The target is small ribosomal subunit protein bS16 from Myxococcia, a component of the bacterial ribosome. The site lies along a helix near its C-terminus, where alanines and other nonpolar residues sit among lysines and an arginine, and extends onto neighbouring strands and a loop.

Target sequence: MVRVRMTRKGTSKRSFFRIVVADERSPRDGRFIEQVGWYDPLPNPAKVKLNLERYRHWLKVGARPTETVAQIAKRYEKALSAAKQ

The starting design, a 64-residue helical minibinder: GPASPGMSRAERIADLRRALRESEGSLLVTFMVWLLENPHLSDEEVDELLEVFKEFVAERRRRQ

In silico complex, binder last:
Amino acid sequence: MVRVRMTRKGTSKRSFFRIVVADERSPRDGRFIEQVGWYDPLPNPAKVKLNLERYRHWLKVGARPTETVAQIAKRYEKALSAAKQ
Amino acid sequence: GPASPGMSRAERIADLRRALRESEGSLLVTFMVWLLENPHLSDEEVDELLEVFKEFVAERRRRQ
């Protein structure tokens, strides 16, 4: 099964996140098929991106997001819609 | 700075307003970074903050 999940990196107090499409059996920090997003708090200002076109494509072909990824995507879609108005 | 755990509702709104006011780039990116640093917020709290975000988007559009 293909999942859309976050990969956590960094220290216990500061985490880097990548949002990746990967086989469910792959280790969290192992191989992934595609990176569709990321959050990097180290730059000032911090940087974040989610490629909704690629995210939606993977959901359409049967990938299952984790609860955390689904929350982030939902918030991002709401903010993006508000920004267009 | 980024919002801290334990901020009151008023402090969160003020901190978001400060972050959006100081944003020199994308308001969307600024808002999403802020939300990622506040993952514990409920959907209702996020919807409230979204109204603040809309206010800044509208203001920026009037100035452009």
């Amino acid at each position: 099964m293909v999942r859309v999940r976050m990969t956590r990196k960094g220290t216990s107090k500061r985490s880097f996140f990548r949002i990746v499409v990967a086989d469910e059996r792959s280790p969290r920090d192992g191989r992934f098929i595609e990176q569709v997003g990321w959050y990097d708090p180290l730059p000032n200002p911090a940087k974040v991106k989610l490629n909704l076109e690629r995210y939606r494509h993977w959901l359409k072909v049967g990938a299952r997001p984790t609860e955390t990824v689904a929350q982030i995507a939902k918030r991002y879609e709401k903010a993006l819609s508000a920004a267009k108005q | 700075g980024p919002a801290s755990p334990g901020m009151s509702r008023a402090e969160r709104i003020a901190d978001l307003r400060r972050a959006l006011r100081e944003s020199e780039g994308s308001l969307l990116v600024t808002f999403m970074v802020w939300l990622l640093e506040n993952p514990h917020l409920s959907d209702e709290e996020v919807d409230e903050l979204l109204e603040v975000f809309k206010e800044f988007v509208a203001e920026r559009r009037r100035r452009q």

All structures and binding changes here are a model's predictions, not observations. Each variant makes one substitution in the binder and is compared with the template, the best design so far.

Q: After Ser42 to Thr, how well does the binder bind?

A: It is predicted to bind less well than before. Binder Ser42, in the loop before helix 3, has no steady target contact, yet the Thr variant has no reliable bound pose. The contacts do not explain the decline.

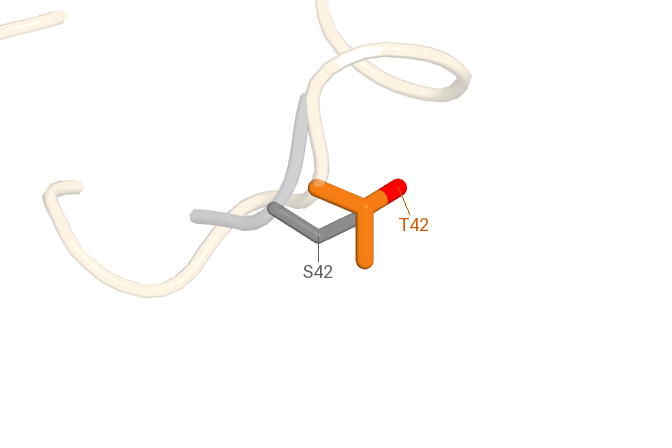
Ser42 to Thr, with the old side chain gray and the new one orange; target residues, blue in these close-ups, are too distant to appear here. Here and below, any dashes link polar atoms that lie close in one sampled model; a bond that most other predictions lack is treated as absent in the text.

Q: Does Phe53 to Leu compromise binding relative to the template?

A: Yes, it is predicted to. On binder helix 3, Phe53 lies across target Ala79, Ala82 and Ala83, whereas the Leu variant cannot be placed with confidence. Alanines offer a low, nonpolar surface, which a broad ring may cover better than leucine does.

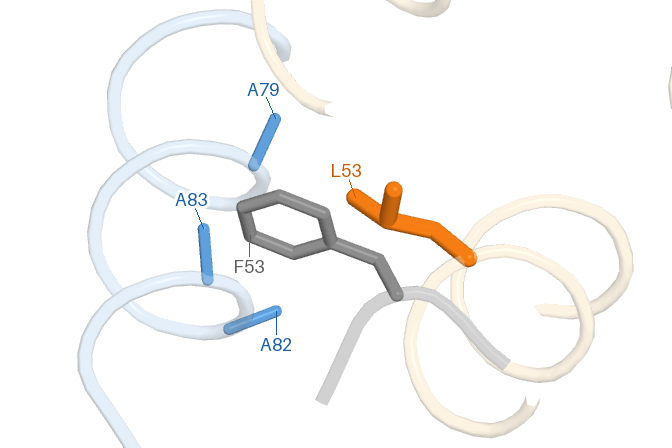
Phe53 to Leu beside target Ala79, Ala82 and Ala83.

Q: Is Leu28 to Arg bad news for binding?

A: Yes, predicted binding suffers greatly. Leu28, on binder helix 2, rests against target Ala79 and Leu80. Arginine leaves the pose uncertain, plausibly because it brings a long, charged side chain to a hydrophobic patch.

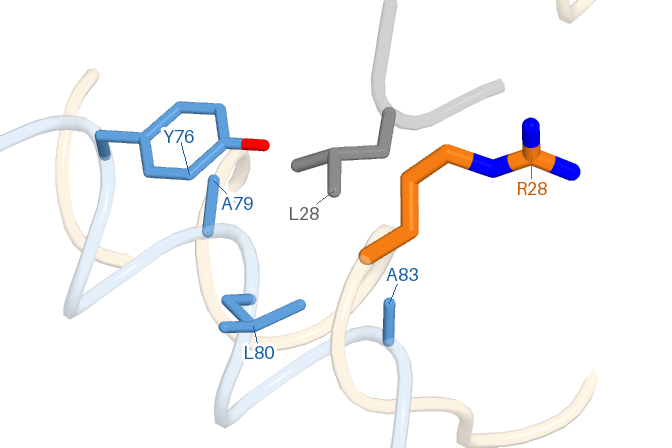
Leu28 to Arg, laid onto the template's pose, near target Tyr76, Ala79, Leu80 and Ala83.

Q: After Leu36 to Glu, does the binder attach better than before?

A: No, it is expected to attach far less well. Leu36 on helix 2 nestles against target Tyr39 and Ile72, and no convincing complex emerges with glutamate. Burying a carboxylate there would probably cost it water without supplying a charged partner.

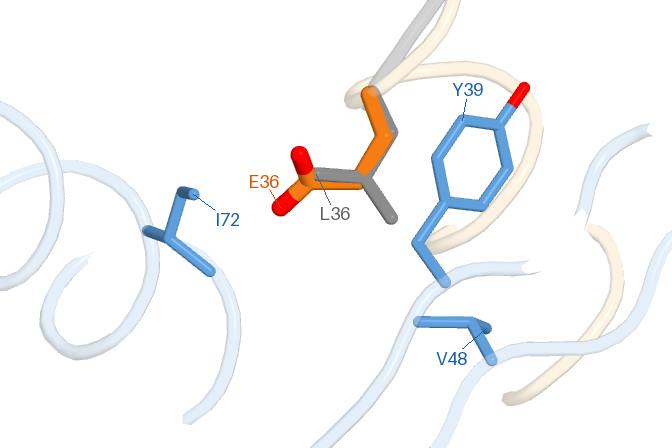
Leu36 to Glu, overlaid on the template's pose, with target Tyr39, Val48 and Ile72.

Q: Could Leu28 to Lys boost binding?

A: No, it is predicted to reduce binding sharply. Lysine has a hydrocarbon stem, but it too gives no dependable pose in place of leucine's contacts with target Ala79 and Leu80. Both basic residues seem too long or too polar for this spot.

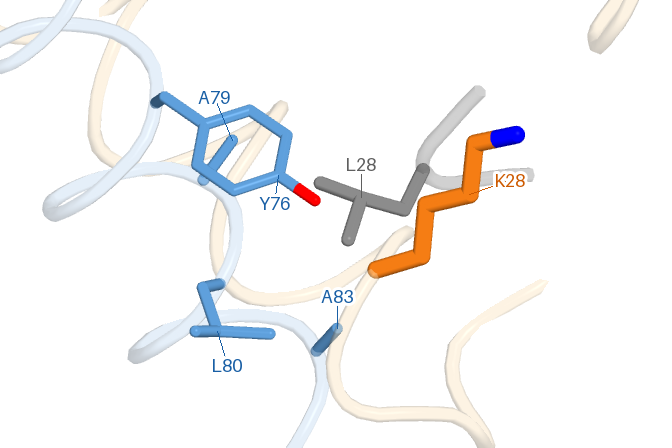
Leu28 to Lys, set on the template's pose, near target Tyr76, Ala79, Leu80 and Ala83.

Q: Does the Val29 to Phe variant retain, exceed or fall short of the template's binding?

A: It falls short in the prediction. Val29 on helix 2 meets Val48 on a target strand, while the Phe variant's placement is unclear. The ring may be too bulky where helix and strand approach each other.

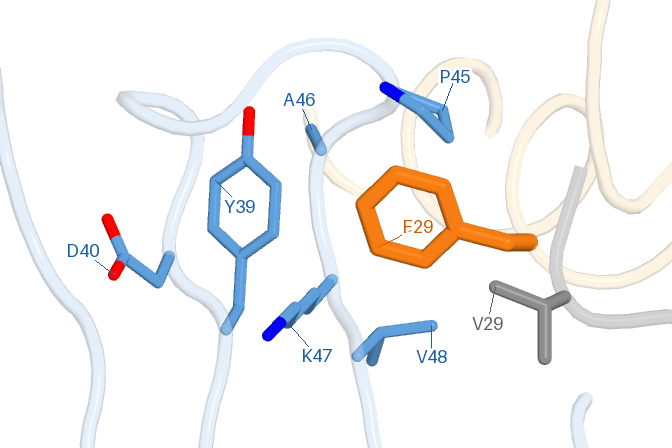
Val29 to Phe with target Tyr39, Asp40, Pro45, Ala46, Lys47 and Val48.

Q: How well does the binder bind after Asp47 to Gly?

A: It is expected to bind far less well. Asp47 on binder helix 3 forms a salt bridge with target Lys78, and the Gly variant lacks a trustworthy pose. Glycine removes the charge and also tends to loosen helices, so either effect could be responsible.

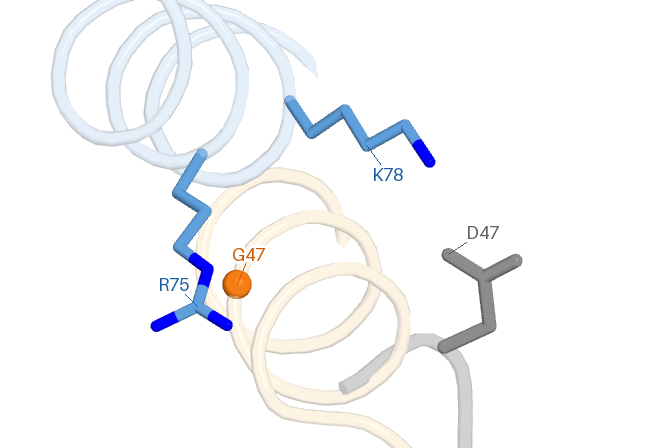
Asp47 to Gly, laid onto the template's pose, near target Arg75 and Lys78.

Q: Does Arg61 to Ala compromise binding?

A: Yes, severely, according to the model. Arg61, late in helix 3, hydrogen-bonds to the backbone of target Ala83, Lys84 and Gln85 and leans on Gln85. Alanine cannot make those bonds, and the pose becomes uncertain, suggesting that arginine anchors the end of the target's helix.

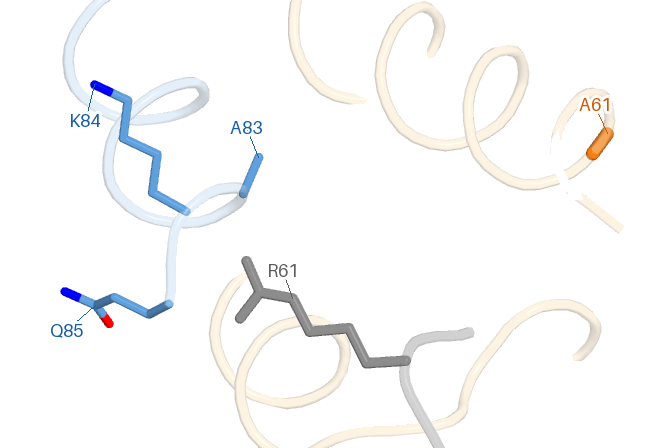
Arg61 to Ala, overlaid on the template's pose, with target Ala83, Lys84 and Gln85.

Q: Is Pro39 to Ile bad news for binding?

A: Yes, computed binding suffers. Pro39, in the binder loop after helix 2, only grazes target Gln71 and Arg75, and the Ile variant has no clear pose. Such light contact explains little, though proline's rigidity may help shape the loop.

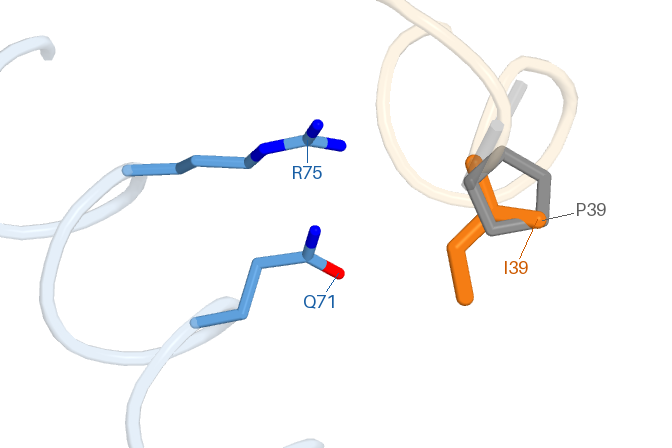
Pro39 to Ile, set on the template's pose, near target Gln71 and Arg75.

Q: With Val57 to Thr, does the binder attach better than before?

A: Yes, it is predicted to attach far better, and this variant becomes the template. Threonine swaps one of valine's methyls for a hydroxyl and keeps this helix 3 position against target Ala83. Elsewhere, binder Leu35 and Asn38 gain backbone hydrogen bonds to target Arg75, while binder Arg61 loses its bond to the backbone of target Lys84. The gain may reflect a reseating of the binder, since the local contact does not explain it.

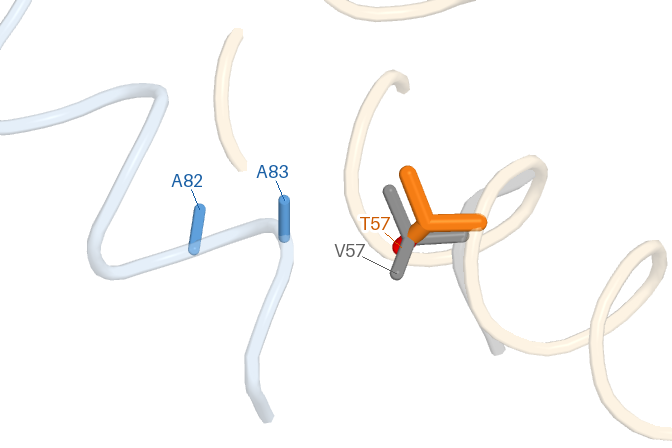
Val57 to Thr beside target Ala82 and Ala83.

Q: Could Phe31 to Met strengthen binding?

A: No, it is expected to weaken binding greatly. Phe31 on helix 2 presses on target Ala79, and methionine yields no reliable complex. Both are nonpolar, so the ring's rigid, flat shape may be what counts.

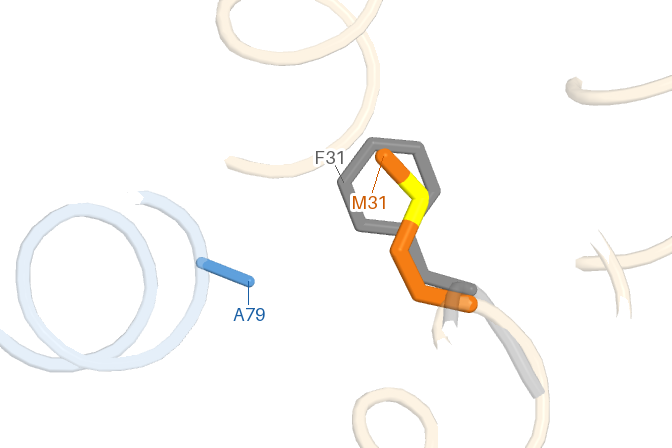
Phe31 to Met, laid onto the template's pose, beside target Ala79.

Q: Does the Leu28 to Val variant retain, exceed or fall short of the template's binding?

A: It is predicted to exceed it, so Val28 joins Thr57 in the template. Leucine here touches target Tyr76, Ala79 and Leu80, and valine keeps Tyr76 and Leu80. Binder Leu50 also loses contact with Ala79, so added contacts are not the explanation. Together with the Arg and Lys variants, this suggests that a compact hydrophobic residue fits best.

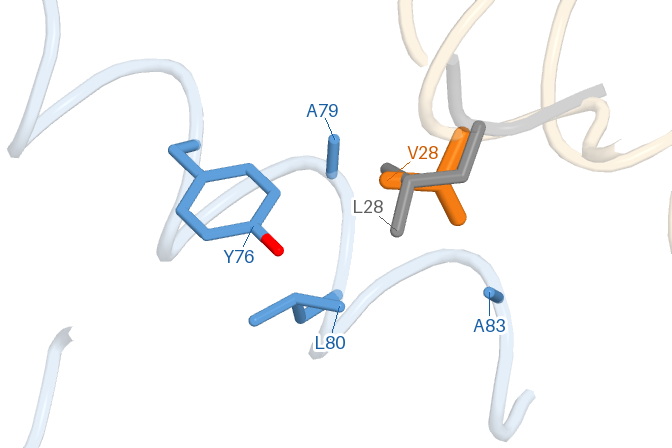
Leu28 to Val with target Tyr76, Ala79, Leu80 and Ala83.

Q: After Leu36 to Ala, how well does the binder bind?

A: Much less well, the model predicts. In this template, Leu36 reaches target Tyr39, Val48 and Ile72, while the Ala variant has no settled pose. Removing three carbons probably leaves a gap in this cluster, so being nonpolar seems insufficient without the bulk.

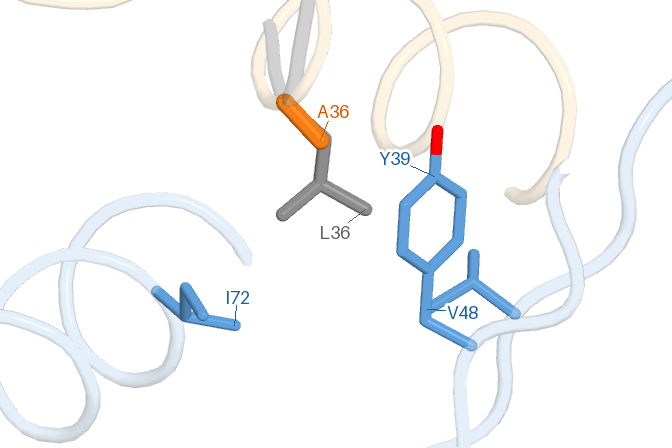
Leu36 to Ala, overlaid on the template's pose, with target Tyr39, Val48 and Ile72.

Q: Does Val29 to Phe compromise binding in the current template?

A: Yes, the predicted loss is large. Valine now only brushes target Ala46 and Val48, and phenylalanine does no more. Meanwhile, binder Val33 loses contact with target Val48, and binder Val46 with target Arg75. The ring seems to disturb the fit without adding useful packing.

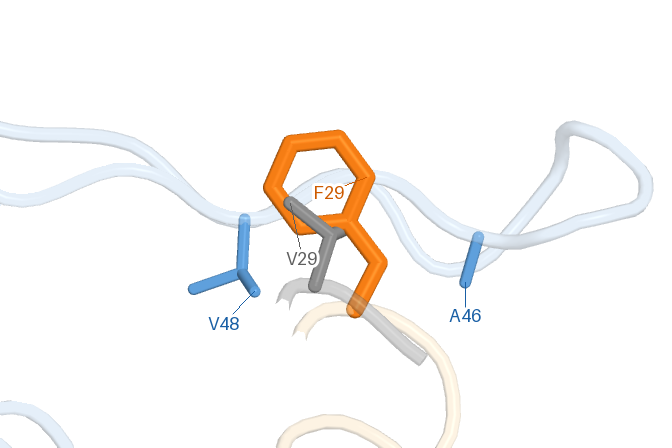
Val29 to Phe near target Ala46 and Val48.

Q: Is Leu35 to Tyr bad news for binding?

A: Yes, modelled binding suffers badly. Leu35 on helix 2 lies against target Arg75, and with tyrosine the pose is in doubt. Aromatic rings can stack on arginine, but this one may crowd the spot where Arg75 meets the binder's backbone.

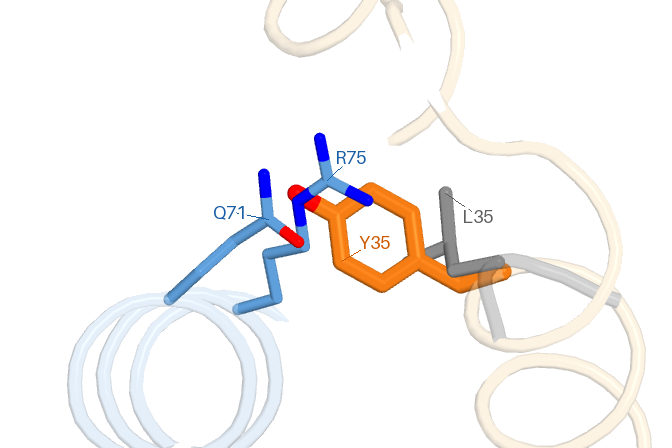
Leu35 to Tyr, set on the template's pose, near target Gln71 and Arg75.

Q: After Lys54 to Arg, does the binder attach better?

A: No, it is expected to attach about as before, and the template keeps lysine. Lys54 on helix 3 contacts target Ala82 and hydrogen-bonds to Gln85, whereas arginine just skims both. These contacts at the interface's edge appear to contribute little.

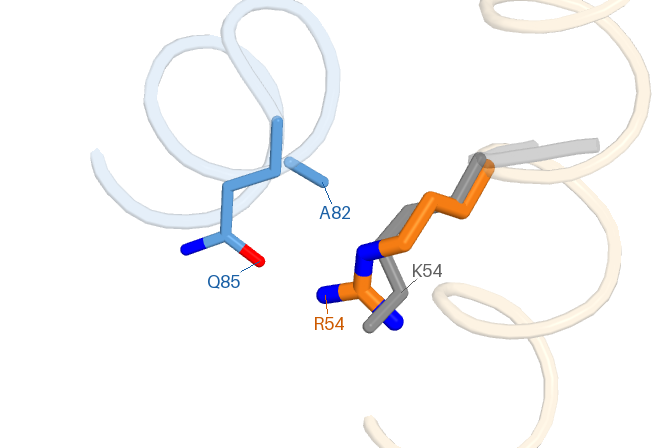
Lys54 to Arg beside target Ala82 and Gln85.

Q: Could Leu36 to Glu boost binding in the current template?

A: No, predicted binding drops steeply, as it does with this substitution in the starting design. Leucine's packing with target Tyr39, Val48 and Ile72 gives way to an unresolved pose. Like alanine, glutamate presumably cannot supply the hydrophobic bulk this cluster needs.

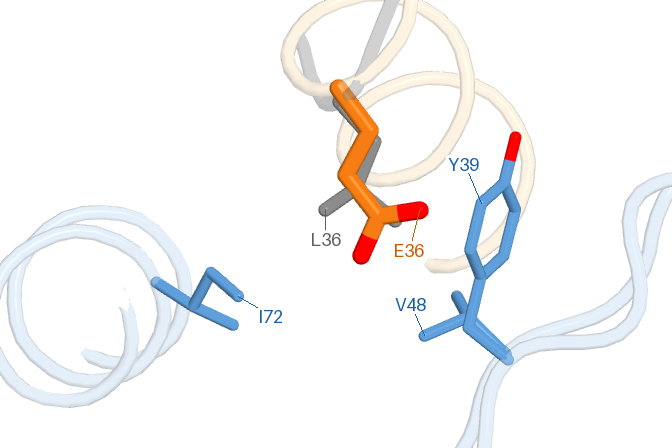
Leu36 to Glu, laid onto the template's pose, with target Tyr39, Val48 and Ile72.

Q: Does the Val33 to Gly variant retain, exceed or fall short of the template's binding?

A: It exceeds it in the model, and Gly33 is kept. Val33 on helix 2 sits against target Ala46, Lys47 and Val48, which glycine hardly contacts. However, binder Val29 gains packing on target Lys47 and a backbone-to-backbone hydrogen bond with Val48, and binder Ala19 reaches target Pro45. Binder Val46 loses contact with target Arg75. Removing the side chain probably lets the helix settle closer to the strand, outweighing glycine's usual cost in a helix.

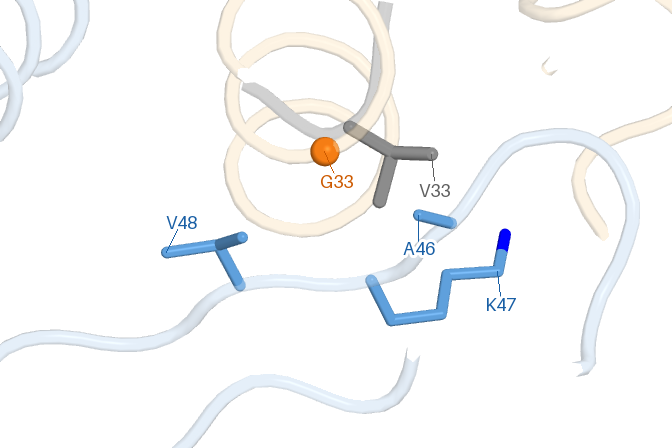
Val33 to Gly with target Ala46, Lys47 and Val48.

The best design overall carries Val57 to Thr, Leu28 to Val and Val33 to Gly. It is predicted to bind far better than the starting design, with a confidently modelled interface.

Final sequence: GPASPGMSRAERIADLRRALRESEGSLVVTFMGWLLENPHLSDEEVDELLEVFKEFTAERRRRQ

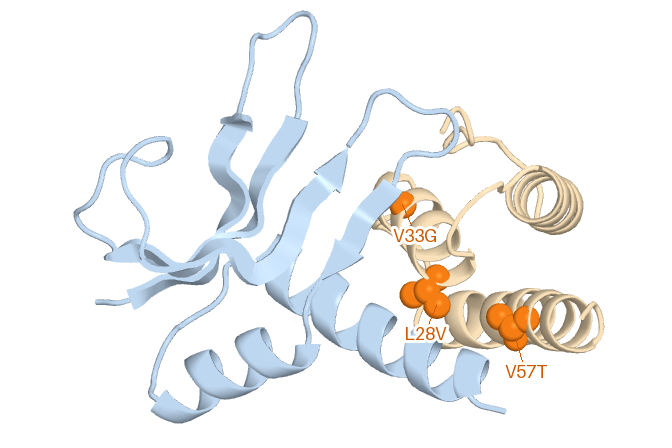
The whole final complex, with the target pale blue, the binder pale orange and the side chains that differ from the start as orange spheres.

For this target, the predictions favor a binder that fits hydrophobic side chains closely to each patch. On helix 2, that means leucine at 36 against target Tyr39, Val48 and Ile72, leucine at 35 against target Arg75, and compact valine at 28 against target Tyr76 and Leu80. Binder Met32 also lies centrally, though it is never varied. Over the target's alanines, the preferred cover is phenylalanine at 31 and 53, with threonine at 57. Facing the strand around target Val48, valine at 29 and glycine at 33 appear to allow close approach.

Around this core, the predictions favor polar anchors: binder Asp47 paired with target Lys78, binder Arg61 reaching the target's terminal backbone, and a binder loop that offers backbone hydrogen bonds to target Arg75 and keeps Pro39 and Ser42. Binder Asp43 pairs with target Lys74 but is untested, and position 54 accepts lysine or arginine. The changes to avoid are positive charge at 28, glutamate or alanine at 36, aromatic rings at 29 or 35, smaller or more flexible replacements for the two phenylalanines, and removal of the side chains at 47 or 61.